# Nanobody designs against an Lrp/AsnC ligand binding domain

The target was an Lrp/AsnC ligand binding domain-containing protein from Actinoallomurus.

Target sequence: MATVSTKSDRTTVIEALVRIRMADQVPPEPFETWLRDRPAVRGVWSLSGDCDYEIRLTTASLDELTAELRALRHQGVEQTNTCLLLREIF

Starting nanobody, numbered sequentially along the chain: EVQLVESGGGLVQPGGSLRLSCTASGMIGDILGMGWYRQAPGNQRELAATIYAGGGTNYADSVKGRFTISRDKNTVYLQMNSLKPEDTAVYYCHLRADGTGGRAAHYWGQGTQVTVSS

Folding the sequences together gives this model.
Amino acid sequence: MATVSTKSDRTTVIEALVRIRMADQVPPEPFETWLRDRPAVRGVWSLSGDCDYEIRLTTASLDELTAELRALRHQGVEQTNTCLLLREIF
Amino acid sequence: EVQLVESGGGLVQPGGSLRLSCTASGMIGDILGMGWYRQAPGNQRELAATIYAGGGTNYADSVKGRFTISRDKNTVYLQMNSLKPEDTAVYYCHLRADGTGGRAAHYWGQGTQVTVSS
Repeated sequence: MATVSTKSDRTTVIEALVRIRMADQVPPEPFETWLRDRPAVRGVWSLSGDCDYEIRLTTASLDELTAELRALRHQGVEQTNTCLLLREIF
Repeated sequence: EVQLVESGGGLVQPGGSLRLSCTASGMIGDILGMGWYRQAPGNQRELAATIYAGGGTNYADSVKGRFTISRDKNTVYLQMNSLKPEDTAVYYCHLRADGTGGRAAHYWGQGTQVTVSS
């Protein structure tokens, strides 16, 4: 994203990868539909193994990230693990 | 400490109705979901109904259309209509709340007996 304007007008973007495991017996289709409707959700992958999904979130602030994580937990999520993307190397 | 207090169980004839309620109190983290599990003699505890903080619900196939779960803040309700002898069980209130390490914490009530018999 190109930044134009004074230094005080810079837009900060927070990107996170969130791995989640759903609570027992939560139906997948309503949850996946709910994710699709979230503007902050930029990617969703179904995973093999002990977690059910990896979700990429993009928000304008840490407060918005926290709100999105809370909203996720309200959808029948049992466990989350969140990592912030600090810099792109390639 | 979190406490769950259930009420509304009892004896009812087939076809009758009961309404269970459960209030959570104490130092509760963010509520992630509340629900009801049931256990008949000789069986494993099984889900009857759950409601997530976001408003979604999930019902066991055996109760769909007859039971309705709802929540008002820290209190969850289960309206049980068209009761059958097969619904006889101890019903346990279940709470999922924010825990530590990104994992939900689980809490259980003492259980309330529901008996459906003519």

All structures and binding effects described here were predicted by computation, and none was measured.

## Contacts across the CDR loops

The first design combined D30→E/Y52→W/G102→A. In the starting binder, D30 of CDR1 formed a salt bridge with target R70 and a hydrogen bond to H74. Binder Y52 of CDR2 rested against target V26 and G76, and G102 of CDR3 shared a backbone hydrogen bond with target T80.

The design scored below the start, which remained the running best. E30 kept the aspartate's polar contacts and W52 additionally reached target A23, but A102 only grazed the target's E78–T80 strand. Binder R96 also lost its hydrogen bond to the target V77 backbone, and binder H106 no longer lay against target E78. A loosened CDR3 may have outweighed the added contact, though no single swap could be blamed.

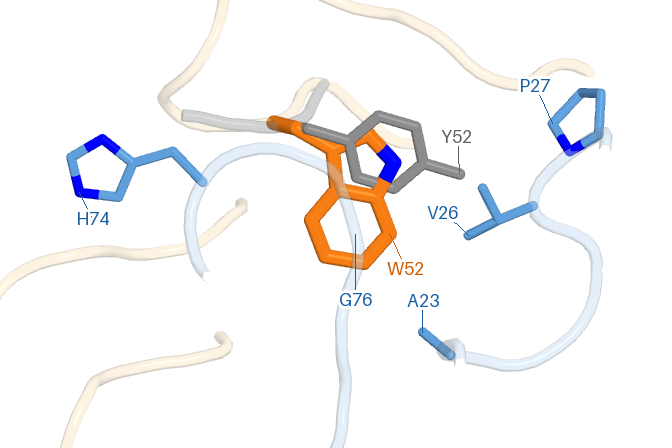
Y52→W beside target A23, V26, P27, H74 and G76, with the old side chain gray, the new one orange and target residues blue. Only one of the repeated predictions is pictured each time, with dashes for its possible hydrogen bonds; the text follows the consensus of the predictions, so the two can differ.

Next came D98→E/G101→D/R103→K, all in CDR3. Binder D98 had leaned on target R73 and formed a salt bridge with it, G101 had skimmed target T80, and R103 had both touched and hydrogen-bonded to target Q79.

Together the swaps were expected to enhance affinity, and all were carried forward. E98 retained the salt bridge, D101 made only glancing contact with target Q79 and T80, and K103 lay against Q79 without the hydrogen bond. No strong new contact explained the gain.

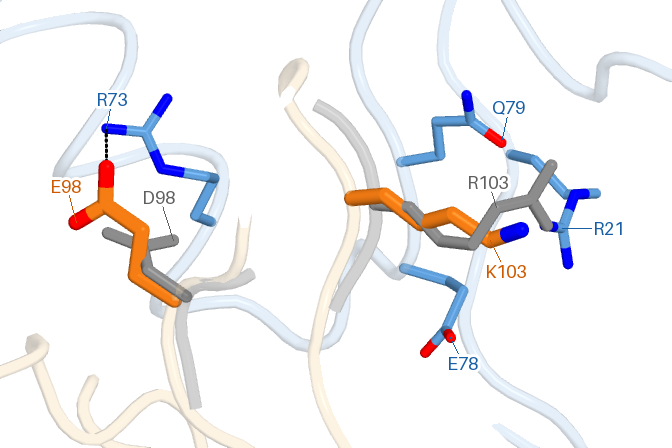
R103→K and D98→E with target R21, R73, E78 and Q79.

R96→M was then made alone. This CDR3 arginine had touched target A23, donated a hydrogen bond to the V77 backbone and formed a salt bridge with E78.

The design scored above the running best and replaced it. M96 kept only the contact with target A23. Partly burying an arginine means stripping water from its charge, and its polar bonds may not have repaid that cost here. Methionine could offer a flexible, nonpolar surface to the alanine without the same penalty.

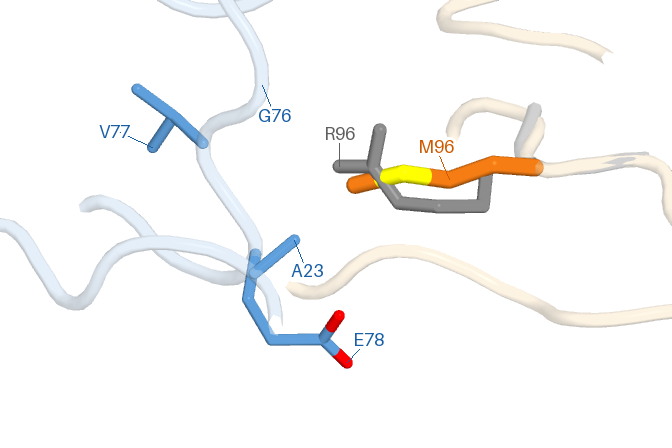
R96→M among target A23, G76, V77 and E78.

## The target helix at R70, R73 and H74

D30→N/G54→N changed two binder residues facing target H74. D30 had hydrogen-bonded to it while pairing with target R70, and G54 of CDR2 had bonded to it backbone to backbone.

This design scored far below the running best and was dropped. It could not be placed reliably on the target, so its contacts were unknown. Asparagine at position 30 removed the charge needed for the salt bridge, while at position 54 it added bulk where the backbones met. Either could have been responsible.

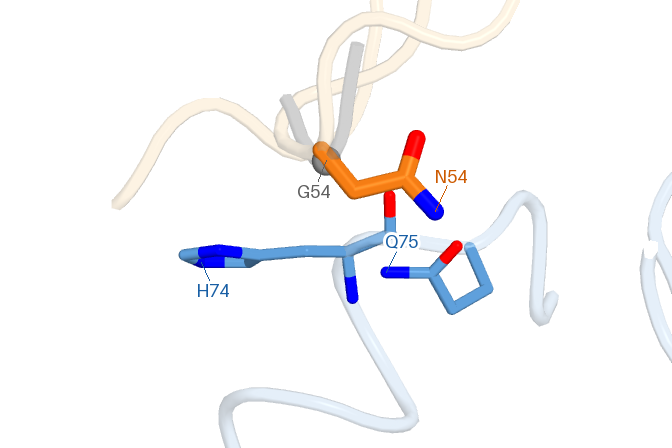
G54→N near target H74 and Q75, overlaid on the earlier design's pose.

With E98→Y, an aromatic ring took the place of the binder glutamate that paired with target R73. The swap was expected to reduce affinity sharply, and E98 stayed. No dependable model of the complex emerged. Tyrosine can stack against arginine, but the result suggested that this position needed a negative charge, had little room for a ring, or both.

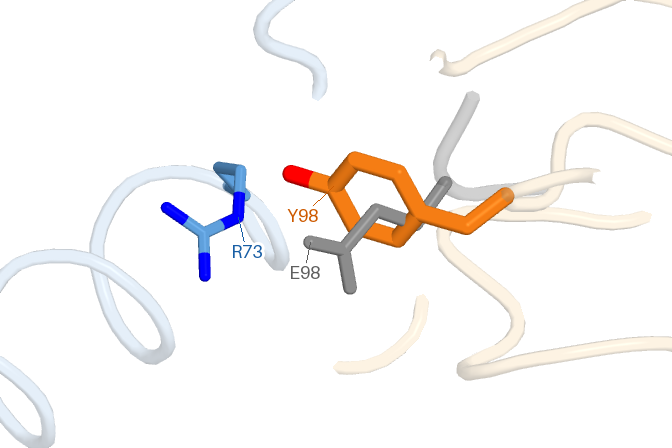
E98→Y beside target R73, superimposed on the earlier design's pose.

G54→T put a branched side chain on the binder residue whose backbone bonded to that of target H74. It scored far below the running best and was set aside. The binding arrangement was uncertain, but a change at position 54 alone had been enough to hurt. Glycine allows close approaches and backbone angles that other residues resist, and either property might have mattered.

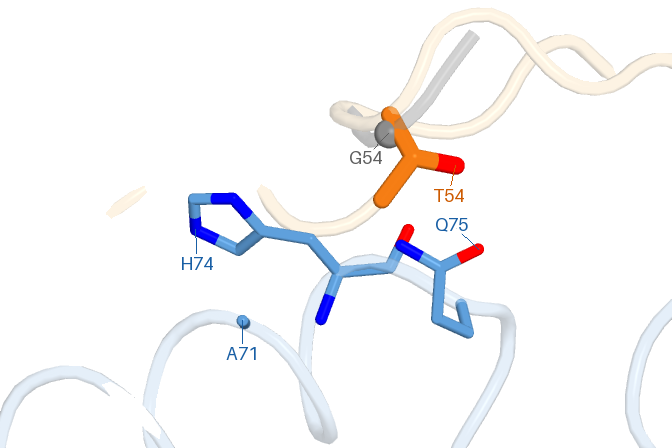
G54→T with target A71, H74 and Q75, laid over the earlier design's pose.

G54→D placed an acid at the same backbone contact with target H74. This swap was expected to hurt greatly, and the running best kept its glycine. The variant had no trustworthy placement on the target. Although the target helix carried arginines, a complementary charge apparently could not make up for losing glycine's small size or flexibility.

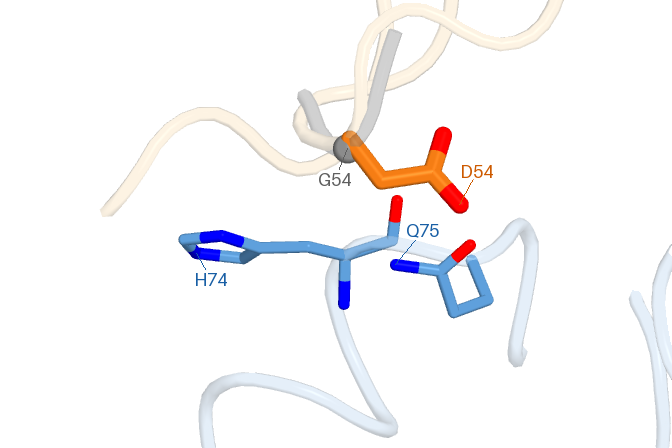
G54→D next to target H74 and Q75, shown in the earlier design's pose.

## CDR2 and the surface around target P30 and Q75

G56→L/N58→V made CDR2 more hydrophobic. Binder G56 had lacked any consistent target contact, whereas N58 had hydrogen-bonded to the target Q25 backbone and rested on P27.

The pair was expected to help, and the design became the running best. L56 now lay against target P30, while V58 only brushed Q25 and P27. Nonpolar contact between leucine and the proline ring plausibly outweighed the lost hydrogen bond, although neither swap was tested separately.

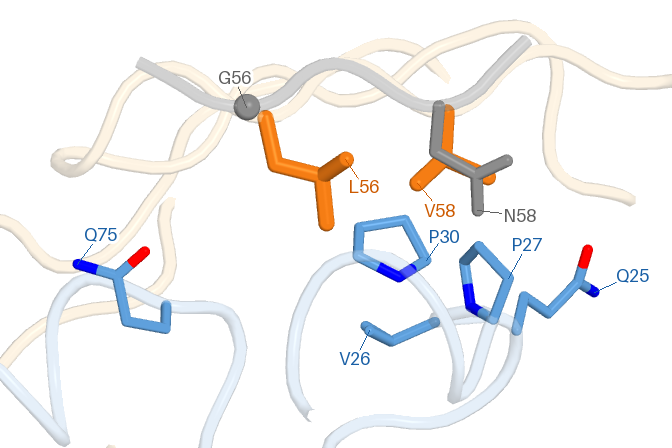
N58→V and G56→L facing target Q25, V26, P27, P30 and Q75.

G54→T was tried on this new background, where the glycine still made its backbone hydrogen bond with target H74. The design scored far below the running best and was discarded.

This time the contacts could be read. T54 touched target Q75, the backbone bond to H74 was gone, and binder L32 had shifted from target R73 to H74. Binder K103 also no longer sat near the like charge of target R21. These scattered changes suggested that accommodating the side chain had displaced the nanobody.

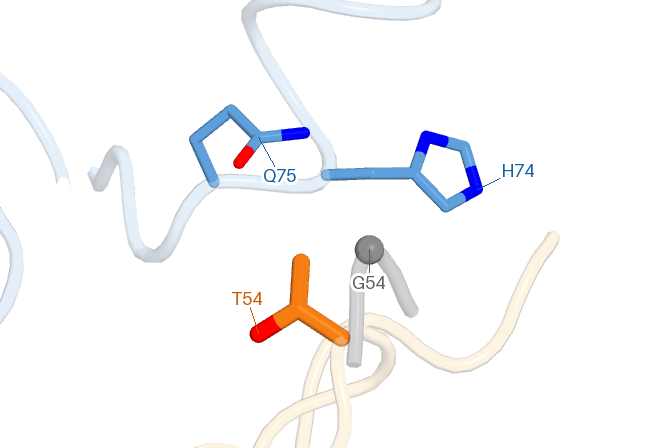
G54→T alongside target H74 and Q75.

D30→E/L56→Y/G102→A altered each CDR. Binder D30 had been paired with target R70 and was both touching and hydrogen-bonded to H74. L56 had rested on target P30, and G102 had held the backbone bond with target T80.

The combination was expected to reduce affinity and was not kept. E30 preserved its polar contacts, and A102 retained the backbone bond on this occasion. Y56 left target P30 for V26 and Q75, hydrogen-bonding to the Q75 backbone, and binder V58 settled against target P27. Losing the P30 contact may have mattered, but D30→E and G102→A had also appeared together in the first design, so the cause stayed unresolved.

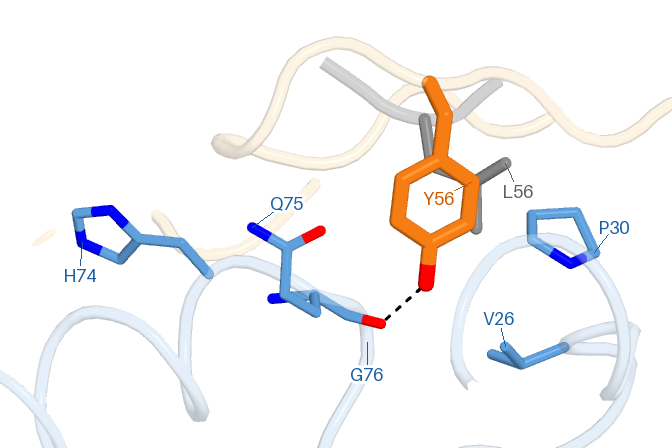
L56→Y amid target V26, P30, H74, Q75 and G76.

## CDR2 and CDR3 along the target helix and strand

Y52→S/H106→F changed two of the binder's ring-bearing residues. Y52 had covered target A23, V26 and G76, and H106 of CDR3 had lain against target E78 and hydrogen-bonded to it.

A large reduction in affinity was expected, so both original residues stayed. The complex could not be modelled with confidence. Serine would have left much of the tyrosine's patch uncovered, and phenylalanine could not supply the histidine's hydrogen bond, but their separate costs were unknown.

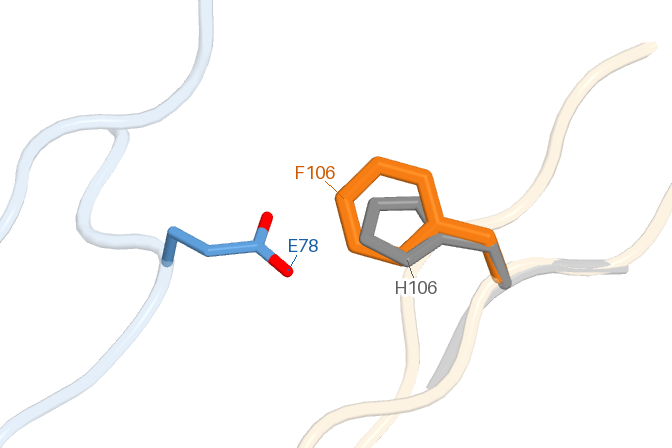
H106→F by target E78, mapped onto the earlier design's pose.

G102→V changed only the binder glycine that bonded to the backbone of target T80. It scored below the running best and was not carried forward. V102 still made the bond, so the contacts did not account for the decline. Both designs with alanine here had also fallen short, consistent with a loop that preferred glycine's flexibility, though those designs carried other swaps.

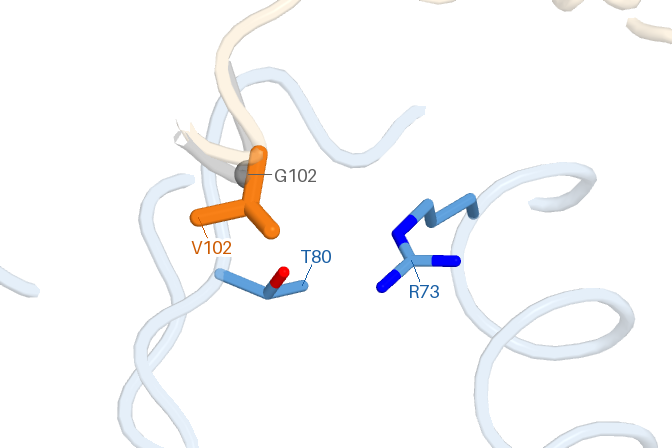
G102→V with target R73 and T80.

In A53→S/E98→D, the binder alanine had been resting on target H74 and the glutamate had been paired with target R73. The design scored about level with the running best, which was left unchanged. S53 kept the H74 contact and D98 kept the salt bridge. Unless opposing effects cancelled, position 53 accepted another small residue and position 98 accepted either acid. That also cautioned against crediting the earlier CDR3 gain to D98→E.

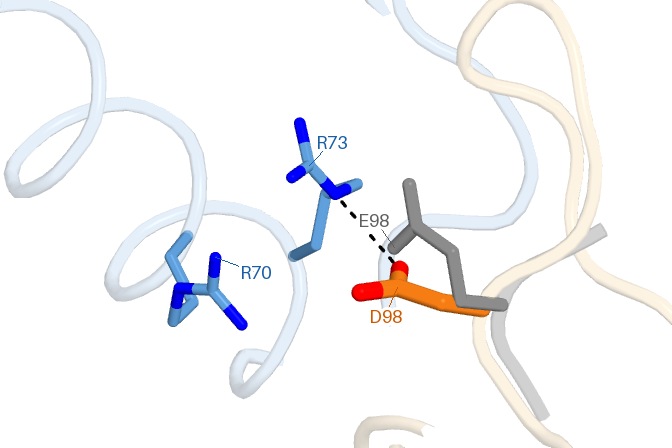
E98→D near target R70 and R73.

A104→L enlarged a binder residue that had nestled against target E78 and shared a backbone hydrogen bond with it. The swap was expected to hurt severely, and alanine was retained.

L104 still touched target E78, but the backbone bond disappeared, as did the one between binder G102 and target T80. Binder H106 also lost its close packing with target E78. The larger side chain probably pried CDR3 away from the target strand, disturbing the neighbours on both sides.

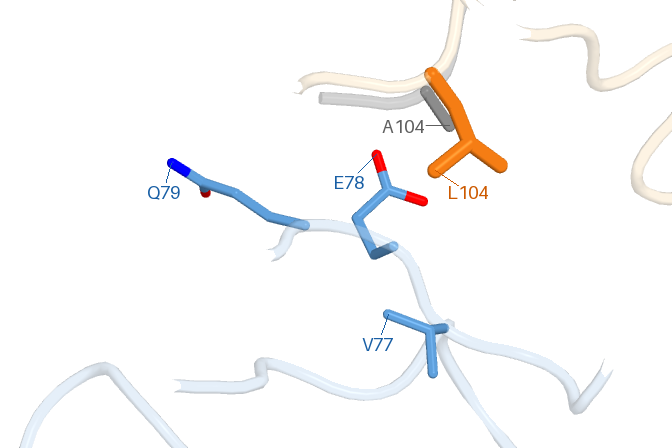
A104→L against target V77, E78 and Q79.

G54→D was repeated with L56 and V58 now in the binder, again at the backbone link to target H74. It scored far below the running best and was rejected. As before, no reliable bound arrangement was found. The apparent need for glycine had persisted through the nearby CDR2 changes.

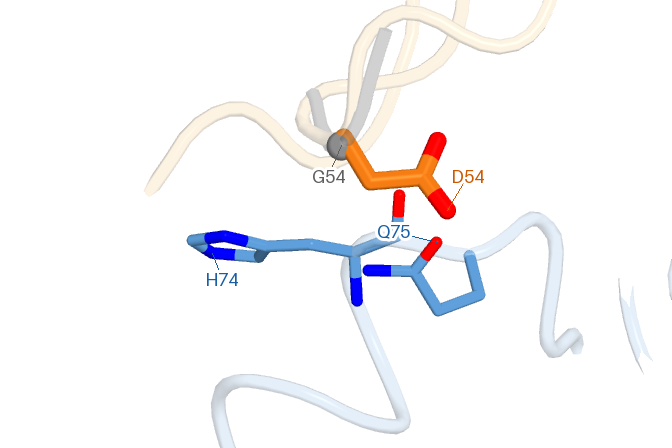
G54→D with target H74 and Q75, placed on the earlier design's pose.

A53→D/M96→N/K103→T spanned CDR2 and CDR3. Binder A53 had touched target H74, M96 had touched target A23, and K103 had lain along target Q79, close to the positive charge of R21.

The design was expected to reduce affinity greatly and was not adopted. Its placement was too uncertain to assign contacts. Threonine should have removed any repulsion from target R21, but it may also have given up the Q79 contact. Putting a charge at position 53 and a shorter, polar residue at position 96 could likewise have spoiled close packing.

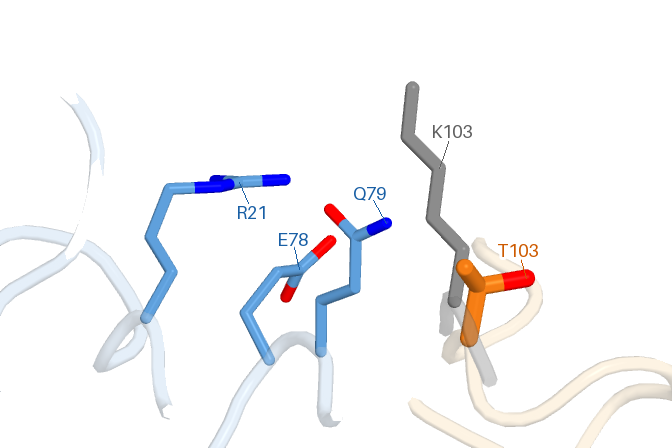
K103→T among target R21, E78 and Q79.

## The whole interface

The best design overall carried G56→L/N58→V/R96→M/D98→E/G101→D/R103→K. It scored far above the start, and its interface was predicted with confidence.

Final sequence: EVQLVESGGGLVQPGGSLRLSCTASGMIGDILGMGWYRQAPGNQRELAATIYAGGLTVYADSVKGRFTISRDKNTVYLQMNSLKPEDTAVYYCHLMAEGTDGKAAHYWGQGTQVTVSS

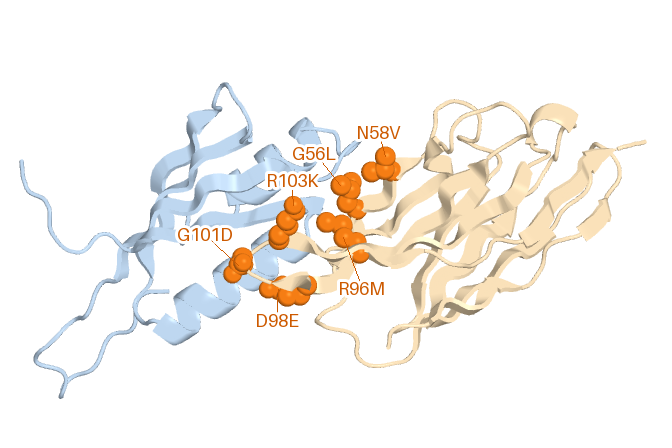
The final complex, with the target pale blue, the binder pale orange and side chains that differ from the start as orange spheres.

The predictions favored a binder that brought its backbone close to the target. Binder G54 bonded to target H74, while G102 and A104 paired with the target strand at T80 and E78. Enlarging any of these alone was expected to hurt, most severely at positions 54 and 104.

Along the target helix, the favored binder offered acids to the arginines, with D30 facing target R70 and glutamate or aspartate at position 98 facing target R73. Binder L32 and a small residue at position 53 supplied packing there. Nonpolar surface suited the neighbouring patch, where binder M96 met target A23, Y52 covered target A23, V26 and G76, and L56 reached target P30. Framework L47 touched target Q25, and binder K103 and H106 engaged target Q79 and E78. Methionine's advantage over arginine at position 96 was shown in isolation, whereas the preferences at 30, 52, 53, 56, 103 and 106 rested on combined swaps.

The predictions argued against replacing binder G54, adding bulk at 102 or 104, exchanging the acid at 98 for tyrosine, or giving up Y52 and H106 together. Some side-chain hydrogen bonds and even a salt bridge were dispensable, but the favored design kept its backbone bonds to both the helix and the strand.